# Shaping a nanobody against a DUF4143 domain

The target is a bacterial DUF4143 domain-containing protein: MDYASAEIDLILEFHGNEKWAIEIKHSSSPKISKGFYIASADIKPHQMFVVYSGSDQFSMGNDIKAISLMGLMHKIIEMDKD

The starting nanobody, numbered sequentially along its chain: QVQLVESGGGLVQAGGSLRLSCAASGRIFSILPMGWFRQAPGKERESVAAIKSDGSTTHYADSVKGRFTISRDNSKNTVYLQMNSLKPEDTAVYYCAAILWFPRTGRFQALYWGQGTQVTVSS

Backbone model:
Amino acid sequence: MDYASAEIDLILEFHGNEKWAIEIKHSSSPKISKGFYIASADIKPHQMFVVYSGSDQFSMGNDIKAISLMGLMHKIIEMDKD
Amino acid sequence: QVQLVESGGGLVQAGGSLRLSCAASGRIFSILPMGWFRQAPGKERESVAAIKSDGSTTHYADSVKGRFTISRDNSKNTVYLQMNSLKPEDTAVYYCAAILWFPRTGRFQALYWGQGTQVTVSS
């Protein structure tokens, strides 16, 4: 299932109730909005991503990962293999 | 992994109808939005229609609103495009895609493409 909320750009719900919360930024130096963090705490996603314009994947703290769009796409494709 | 196979293309006279089908394989079909895209000779590929994973929301290009209907059957892993009142300008290769749909921007990002099916509308 795919959907959004006022504070989260994209929520993906996979089989087994695994949820990913995804935020989209246009910056190479992404920041976590307070609204994204608060809304994610209510949803309790298994993964939290901020998609940004850089190429590296790194931790932003609070279990949030910065990732490129291509990196996110690869992770979604990996969910299909099992 | 997802594989997408389109069918239902062909030659039809203007004013006619065609129904395109896209059979999908893979486990993530029911969790992803799907879209139909088309590419006419000498033009860029453009979005035609999109549907959310649960069928709750659809989107259509202005050029096809009221004539085309996207639908999906998650029990059969199939997405459809019903094309009515066809016009010569609808002539294109039509592609099925599994996509990410970003609601705030209205953007689509394709994850998987089908090989395409030719639709030709004669006057």
């Amino acid at each position: 299932m795919d959907y959004a909320s006022a504070e989260i750009d994209l929520i993906l719900e996979f089989h087994g109730n695994e949820k990913w919360a995804i935020e989209i930024k246009h910056s190479s130096s992404p920041k976590i909005s307070k609204g994204f963090y608060i809304a994610s705490a209510d949803i309790k996603p298994h993964q939290m991503f901020v998609v940004y314009s850089g190429s590296d994947q790194f931790s932003m703290g609070n279990d949030i990962k910065a990732i490129s769009l291509m990196g996110l796409m690869h992770k979604i494709i990996e969910m299909d293999k099992d | 992994q997802v594989q997408l196979v389109e069918s239902g293309g062909g030659l039809v006279q203007a004013g006619g109808s065609l129904r395109l089908s896209c059979a999908a394989s893979g486990r993530i079909f029911s969790i992803l939005p799907m879209g139909w895209f088309r590419q006419a000779p000498g033009k860029e590929r453009e979005s035609v229609a999109a549907i959310k994973s649960d069928g709750s929301t659809t989107h259509y290009a202005d050029s096809v609103k009221g004539r085309f209907t996207i639908s999906r059957d998650n029990s059969k892993n199939t997405v459809y495009l019903q094309m009515n009142s066809l016009k010569p300008e609808d002539t294109a290769v039509y592609y099925c895609a599994a996509i990410l749909w970003f609601p705030r921007t209205g953007r689509f990002q394709a994850l998987y493409w089908g090989q395409g099916t030719q639709v030709t509308v004669s006057s």

All structures and binding changes here come from computer predictions, not laboratory measurements.

## CDR1 and CDR3 on the target surface

We begin with four substitutions in the nanobody: serine 30 to arginine, isoleucine 31 to serine, lysine 52 to asparagine and proline 103 to arginine. The variant ranks better than the start and becomes our template, the design we build on. In CDR1, Ser31 keeps isoleucine's contact with target Phe14 and adds a hydrogen bond to the backbone of target Glu13, while Ile28 gains contacts with the target's Phe14, Ile76 and Met79. These gains may outweigh the salt bridge lost between CDR2's Lys52 and target Asp2. Neither new arginine makes much contact.

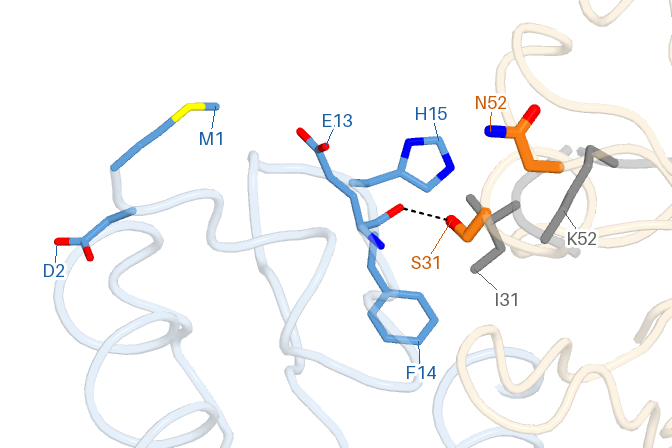
Isoleucine 31 to serine and lysine 52 to asparagine near target Asp2, Glu13 and Phe14, with old side chains gray, new ones orange and target residues blue. In every panel, a dashed line is a polar contact in that particular model; a bond that most other predictions lack is treated as absent in the text.

Now take serine 31 to glycine, leucine 100 to serine, phenylalanine 102 to leucine and leucine 111 to isoleucine. This ranks far worse, and no reliable complex emerges. In the template, CDR3's Leu100 covers target Leu10 and Ile76, and Phe102 covers target Leu10, Ile24 and Leu69. Shrinking both plausibly leaves that hydrophobic surface poorly filled.

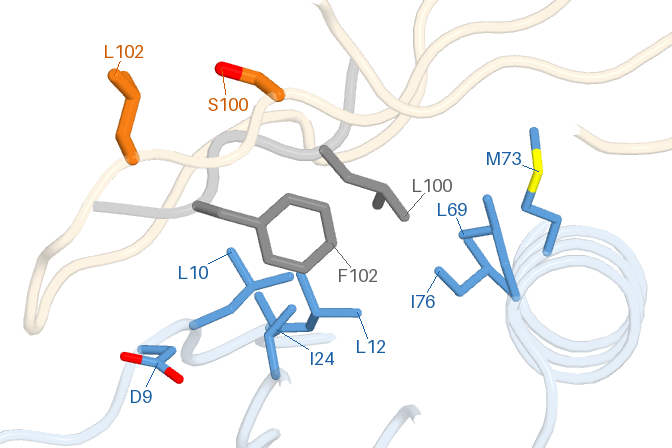
Phenylalanine 102 to leucine and leucine 100 to serine, with target Leu10, Ile24, Leu69 and Ile76.

Within CDR3, arginine 107 to asparagine and glutamine 109 to leucine together score far below the template. Arg107 only grazes target His26, whereas Gln109 lies against target Leu69 and Met73. Leucine would seem to suit those neighbors, and with no dependable model of the complex, the drop goes unexplained.

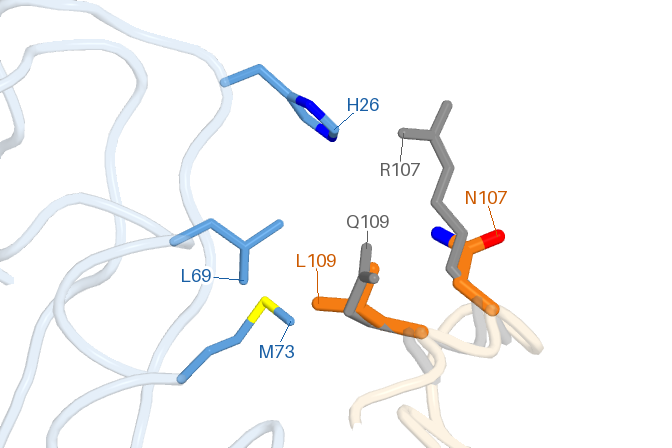
Glutamine 109 to leucine and arginine 107 to asparagine, with target His26, Leu69 and Met73.

Glycine 26 to leucine with arginine 107 to phenylalanine is predicted to strengthen binding, and both enter the template. Phe107 settles against target Ile24 and Leu69, while Phe102 extends to target Asp9 and Ile22. Leu26, like the glycine, only brushes target Asp80, so the ring on hydrophobic side chains is the likelier benefit.

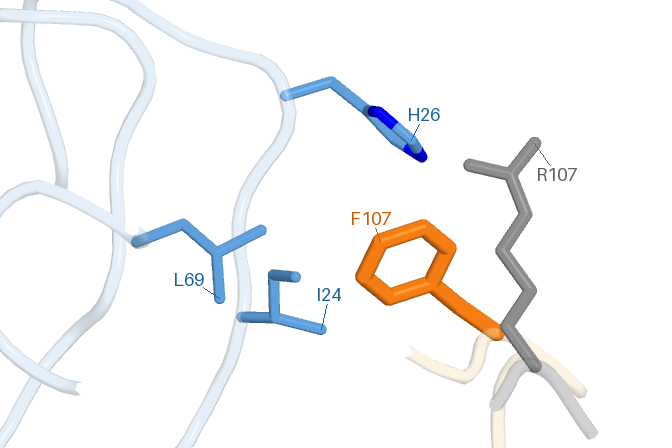
Arginine 107 to phenylalanine, with target Ile24, His26 and Leu69.

## Along the target's strands

Next come serine 31 to glycine and threonine 105 to isoleucine. The pair ranks worse. Ile105 gains contact with target Ile24, but glycine has no hydroxyl to offer the backbone of target Glu13, and it also lets go of target Phe14. The losses in CDR1 appear to exceed the gain in CDR3.

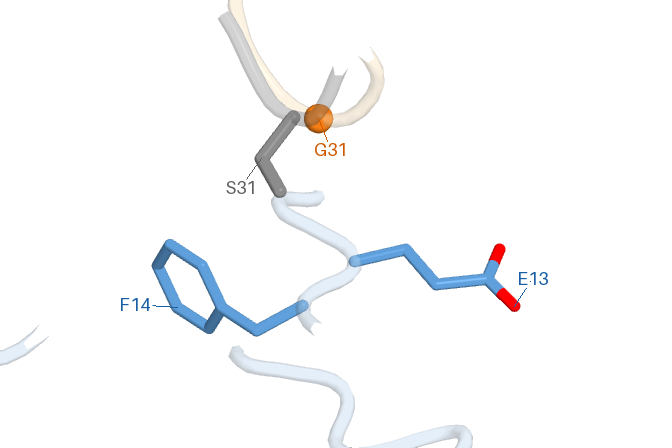
Serine 31 to glycine, with target Glu13 and Phe14.

Isoleucine 28 to proline with arginine 103 to glycine is predicted to weaken binding. Gly103 preserves the backbone hydrogen bond that Arg103 makes to target Asp9, which points us toward position 28. Proline gains a backbone bond to target His15, but gives up contact with target Ile76 and Met79 and, lacking an amide hydrogen, the bond to target Asp80.

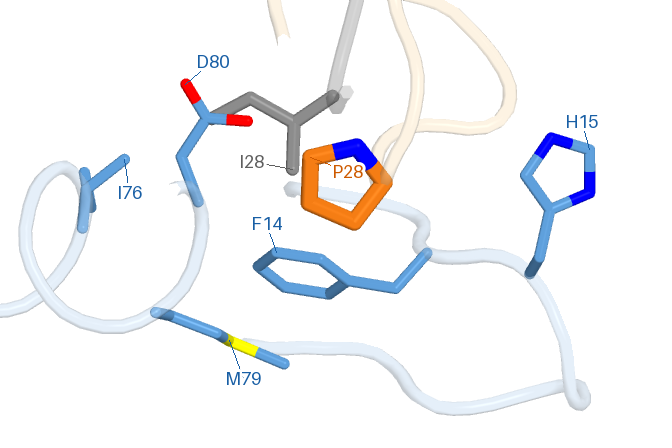
Isoleucine 28 to proline, with target Phe14, His15, Ile76, Met79 and Asp80.

Consider leucine 26 to phenylalanine, leucine 32 to tyrosine, phenylalanine 102 to leucine and threonine 105 to tyrosine. The variant scores far below the template and cannot be placed with confidence. Three lightly engaged positions receive bulky rings, while the ring spanning target Leu10, Ile22, Ile24 and Leu69 is removed. Either crowding or lost packing could be responsible.

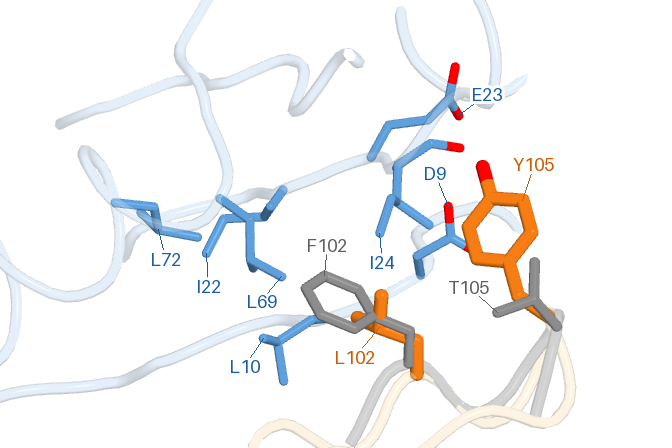
Phenylalanine 102 to leucine and threonine 105 to tyrosine, laid onto the template's pose near target Asp9, Leu10, Ile22 and Ile24.

Another variant combines serine 31 to glutamine, leucine 32 to methionine, arginine 103 to serine and tyrosine 112 to serine. It ranks far worse, with no trustworthy binding arrangement. Glutamine may be too long to replace serine against target Glu13, and Ser112 is probably too short to keep tyrosine's hydrogen bond to target Asp80.

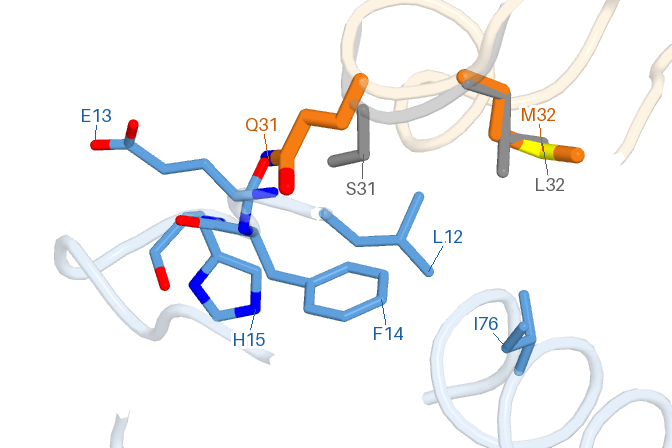
Serine 31 to glutamine and leucine 32 to methionine, laid onto the template's pose near target Leu12, Glu13, Phe14 and Ile76.

With proline 33 to alanine and threonine 105 to lysine, the design scores above the template, and we carry both forward. Thr105 scarcely reaches the target's Asp9 and Ile24. Lysine lies along both, forming a salt bridge with the aspartate and a hydrogen bond to the isoleucine's backbone. Ala33 makes no lasting contact, so lysine's reach and charge probably explain the gain.

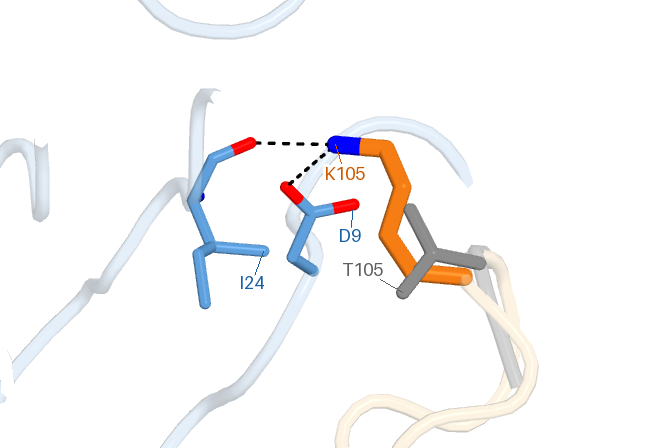
Threonine 105 to lysine, with target Asp9 and Ile24.

Serine 31 to aspartate plus leucine 100 to threonine ranks far worse, and the model finds no convincing placement. Aspartate would bring negative charge close to target Glu13. Threonine is shorter and more polar than the leucine that bridges target Leu10, Leu12 and Ile76. Either could be costly.

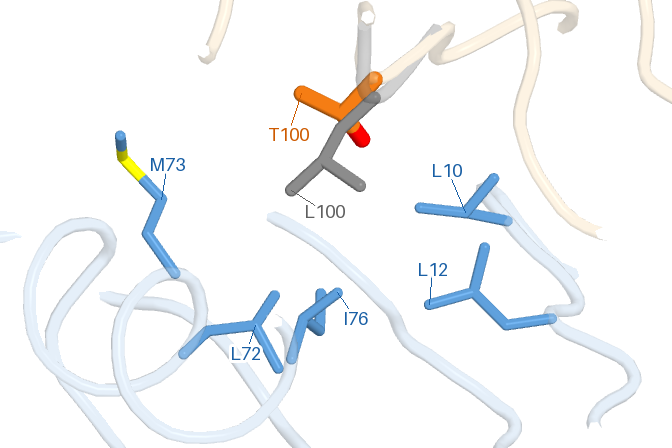
Leucine 100 to threonine, laid onto the template's pose near target Leu10, Leu12 and Ile76.

What about serine 31 to arginine, together with leucine 32 to alanine? Predicted binding weakens. Despite its opposite charge, Arg31 hardly meets target Glu13, and serine's hydrogen bond and its contact with target Phe14 disappear. Ala32 loses a faint contact with target Ile76. Fit seems to matter more than charge at position 31.

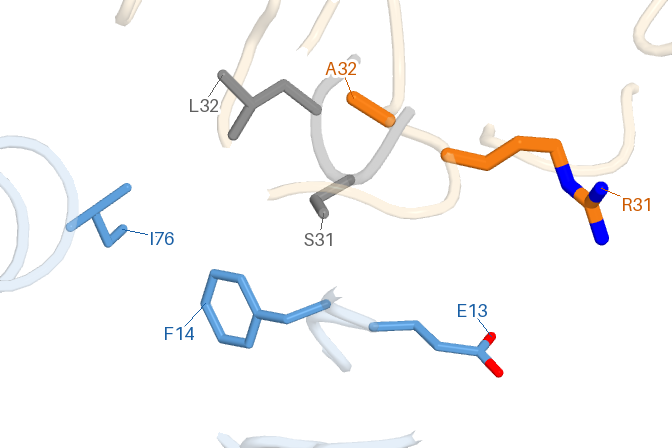
Serine 31 to arginine and leucine 32 to alanine, with target Glu13, Phe14 and Ile76.

## Around the target's C-terminal helix

We turn to isoleucine 28 to glutamate, serine 31 to lysine, phenylalanine 102 to tryptophan and tyrosine 112 to leucine. The score falls far below the template's, and the complex is too uncertain to read. Glutamate would put a charge among the target's Phe14, Ile76 and Met79, close to its Asp80. The other three substitutions also alter established contacts, so we cannot single one out.

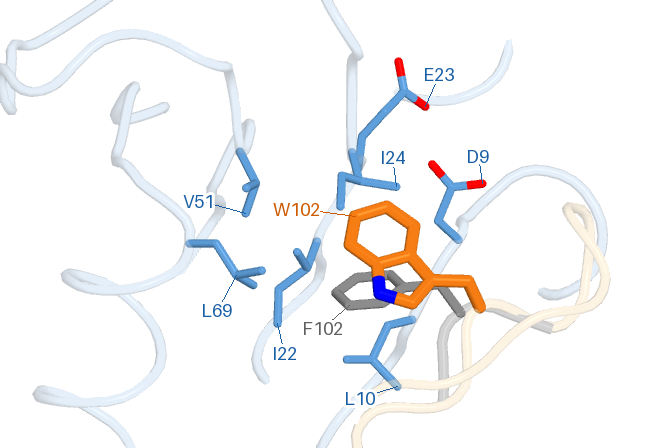
Phenylalanine 102 to tryptophan, laid onto the template's pose near target Asp9, Leu10, Ile22 and Ile24.

Arginine 27 to glutamate with tyrosine 112 to tryptophan ranks worse. Arg27 lies against the target's acidic Asp80 and Asp82, where glutamate keeps only a backbone hydrogen bond to Asp80 and may be repelled. Trp112 gains contact with target Met73, Ile76 and Ile77, but loses tyrosine's bond to target Asp80, and Leu100 slips off target Leu12 and Ile76.

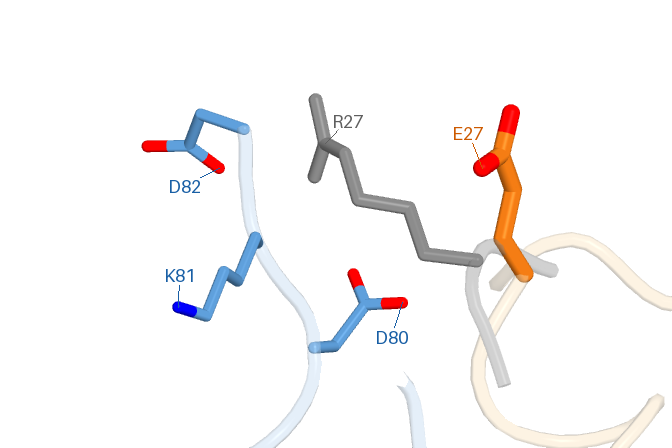
Arginine 27 to glutamate, with target Asp80, Lys81 and Asp82.

Now combine leucine 26 to lysine, arginine 27 to asparagine, isoleucine 28 to arginine and phenylalanine 107 to methionine. The variant scores below the template. The nanobody shifts, and Asn27 and Arg28 form backbone bonds to target His15. However, position 28 leaves target Phe14 and Ile76, Ser31 loses its contacts, and Met107 holds target Ile24 without Leu69. The new bonds apparently do not repay those losses.

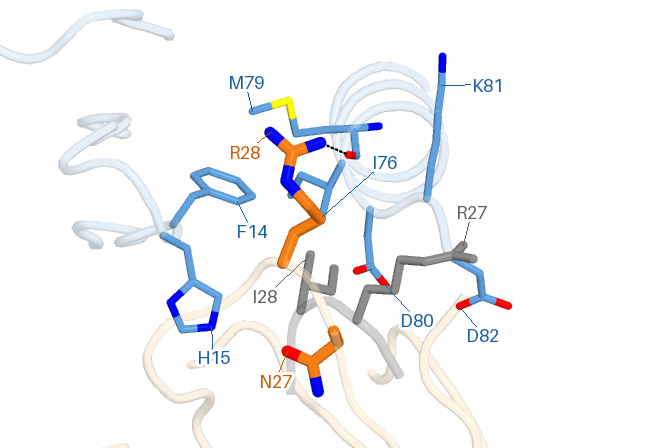
Isoleucine 28 to arginine and arginine 27 to asparagine, with target Phe14, His15, Met79, Asp80 and Asp82.

Leucine 100 to valine and leucine 111 to methionine are together predicted to weaken binding. Met111 keeps target Met73 and Ile77 and adds Ile76, although Tyr112 loses its bond to target Asp80. Valine, one carbon shorter than leucine, only skims target Leu10 and Ile76. This suggests position 100 needs reach as well as hydrophobicity.

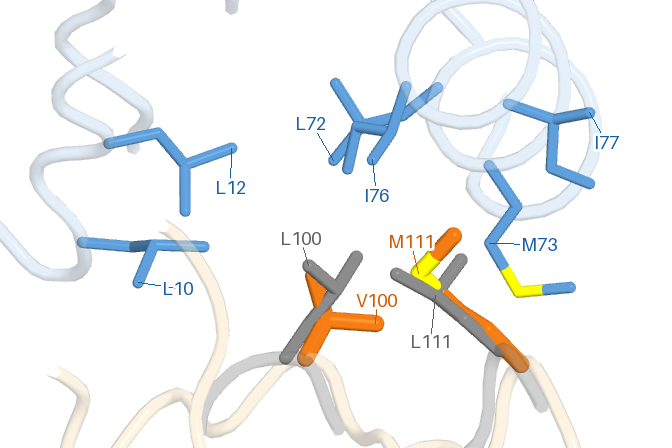
Leucine 100 to valine and leucine 111 to methionine, with target Leu10, Leu12, Met73, Ile76 and Ile77.

Isoleucine 28 to valine, phenylalanine 107 to tryptophan, leucine 111 to arginine and tyrosine 112 to alanine give a variant that ranks far worse. Val28 retains most of isoleucine's contacts, but the nanobody moves and much of CDR3 disengages. Trp107 and Ala112 make no stable contact, and charged Arg111 leaves the hydrophobic Met73 and Ile77 of the target. These CDR3 losses are the likelier cause.

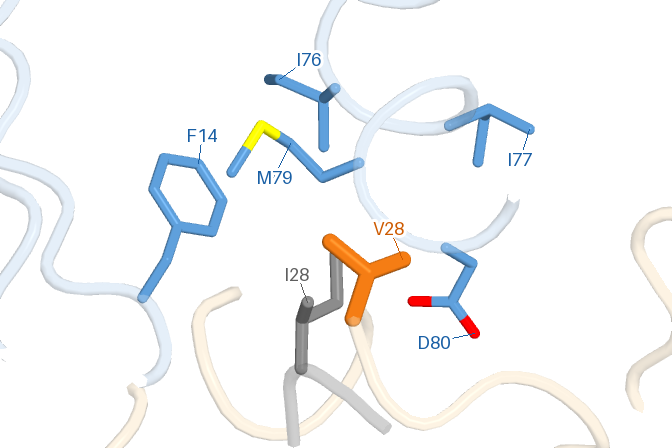
Isoleucine 28 to valine, with target Phe14, Ile76, Met79 and Asp80.

## The strand face and its neighbors

Serine 31 to threonine with glutamine 109 to proline scores about level with the template, which stays unchanged. Threonine keeps a hydroxyl bonded to the backbone of target Glu13 and adds contact with target Leu12. Proline retains target Leu69 but not Met73. Both may be tolerated, or their effects may cancel.

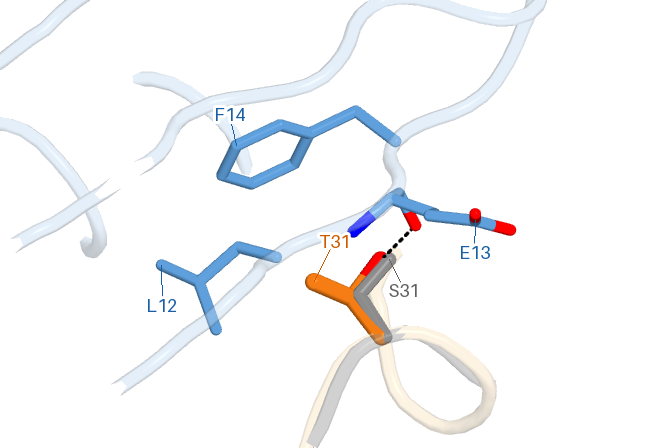
Serine 31 to threonine, with target Leu12, Glu13 and Phe14.

Leucine 32 to phenylalanine with lysine 105 to serine is predicted to weaken binding greatly. Phe32 is as marginal against target Ile76 as leucine is. Ser105 loses the salt bridge to target Asp9 and the bond to the backbone of target Ile24, supporting the case for lysine. Ile28 also comes away from target Ile76 and Met79, so the damage may involve both loops.

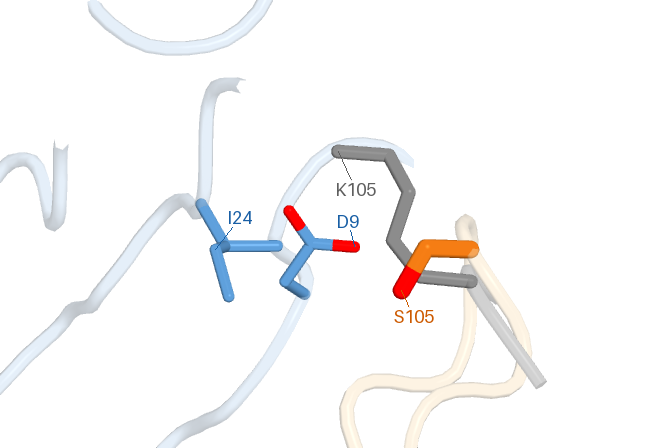
Lysine 105 to serine, with target Asp9 and Ile24.

Phenylalanine 102 to leucine with alanine 110 to leucine ranks far worse. Leu102 keeps target Asp9 and Ile24 but no longer reaches target Leu10 and Ile22, and Ile28 loses much of its packing. Leu110, like alanine, barely meets target Met73. The missing ring is the likelier cause, though it is never removed on its own.

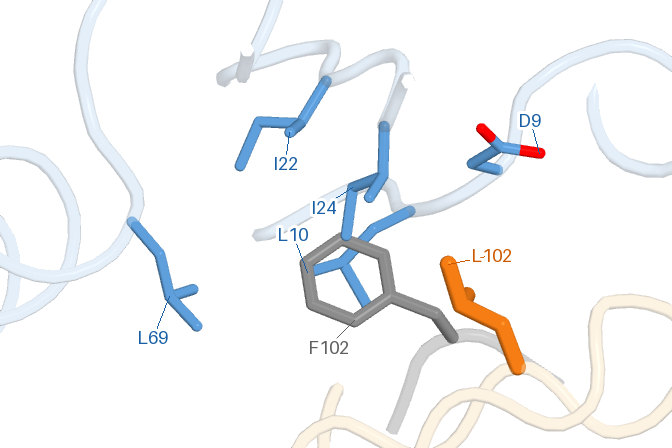
Phenylalanine 102 to leucine, with target Asp9, Leu10, Ile22, Ile24 and Leu69.

## What this target wants

The best design is the template carrying Leu26, Arg30, Ser31, Ala33, Asn52, Arg103, Lys105 and Phe107. It ranks far better than the start, and its interface is predicted with confidence.

Its sequence is: QVQLVESGGGLVQAGGSLRLSCAASLRIFRSLAMGWFRQAPGKERESVAAINSDGSTTHYADSVKGRFTISRDNSKNTVYLQMNSLKPEDTAVYYCAAILWFRRKGFFQALYWGQGTQVTVSS

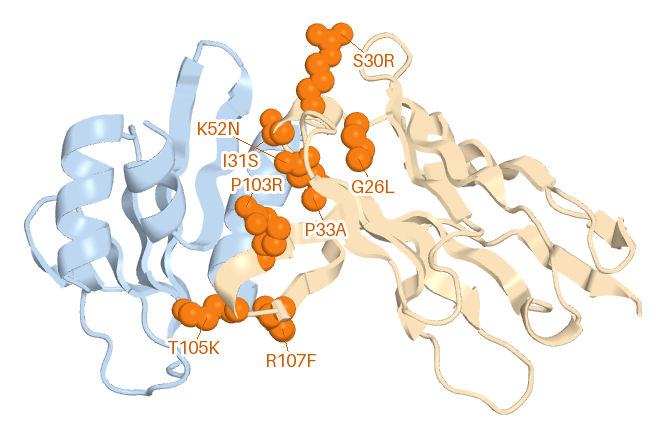
The final complex, with the target pale blue, the nanobody pale orange and side chains that differ from the start as orange spheres.

Because substitutions always come in groups, each position's preference is an inference. The predictions favor a well-filled hydrophobic center in CDR3. Leu100 reaches the target's Leu10, Leu12 and Ile76, while Phe102 and Phe107 together cover its Leu10, Ile22, Ile24 and Leu69. Gln109 and Leu111 continue that cover along the helix bearing target Met73 and Ile77.

In CDR1, the predictions favor hydrophobic Ile28 among target Phe14, Ile76 and Met79, and a small hydroxyl side chain at 31, serine or perhaps threonine, for the backbone of target Glu13. At the acidic edges, they favor long, positive side chains: Arg104 and Lys105 at target Asp9, and Arg27 beside target Asp80 and Asp82. Tyr112 adds a hydrogen bond to target Asp80.

They argue against shrinking the nanobody's positions 100, 102 or 105, putting charge at 28 or 111, and placing acidic residues at 27 or 31. Extra bulk is no general remedy either, since every variant with a new tryptophan, or a long side chain replacing Ser31, ranks below its template.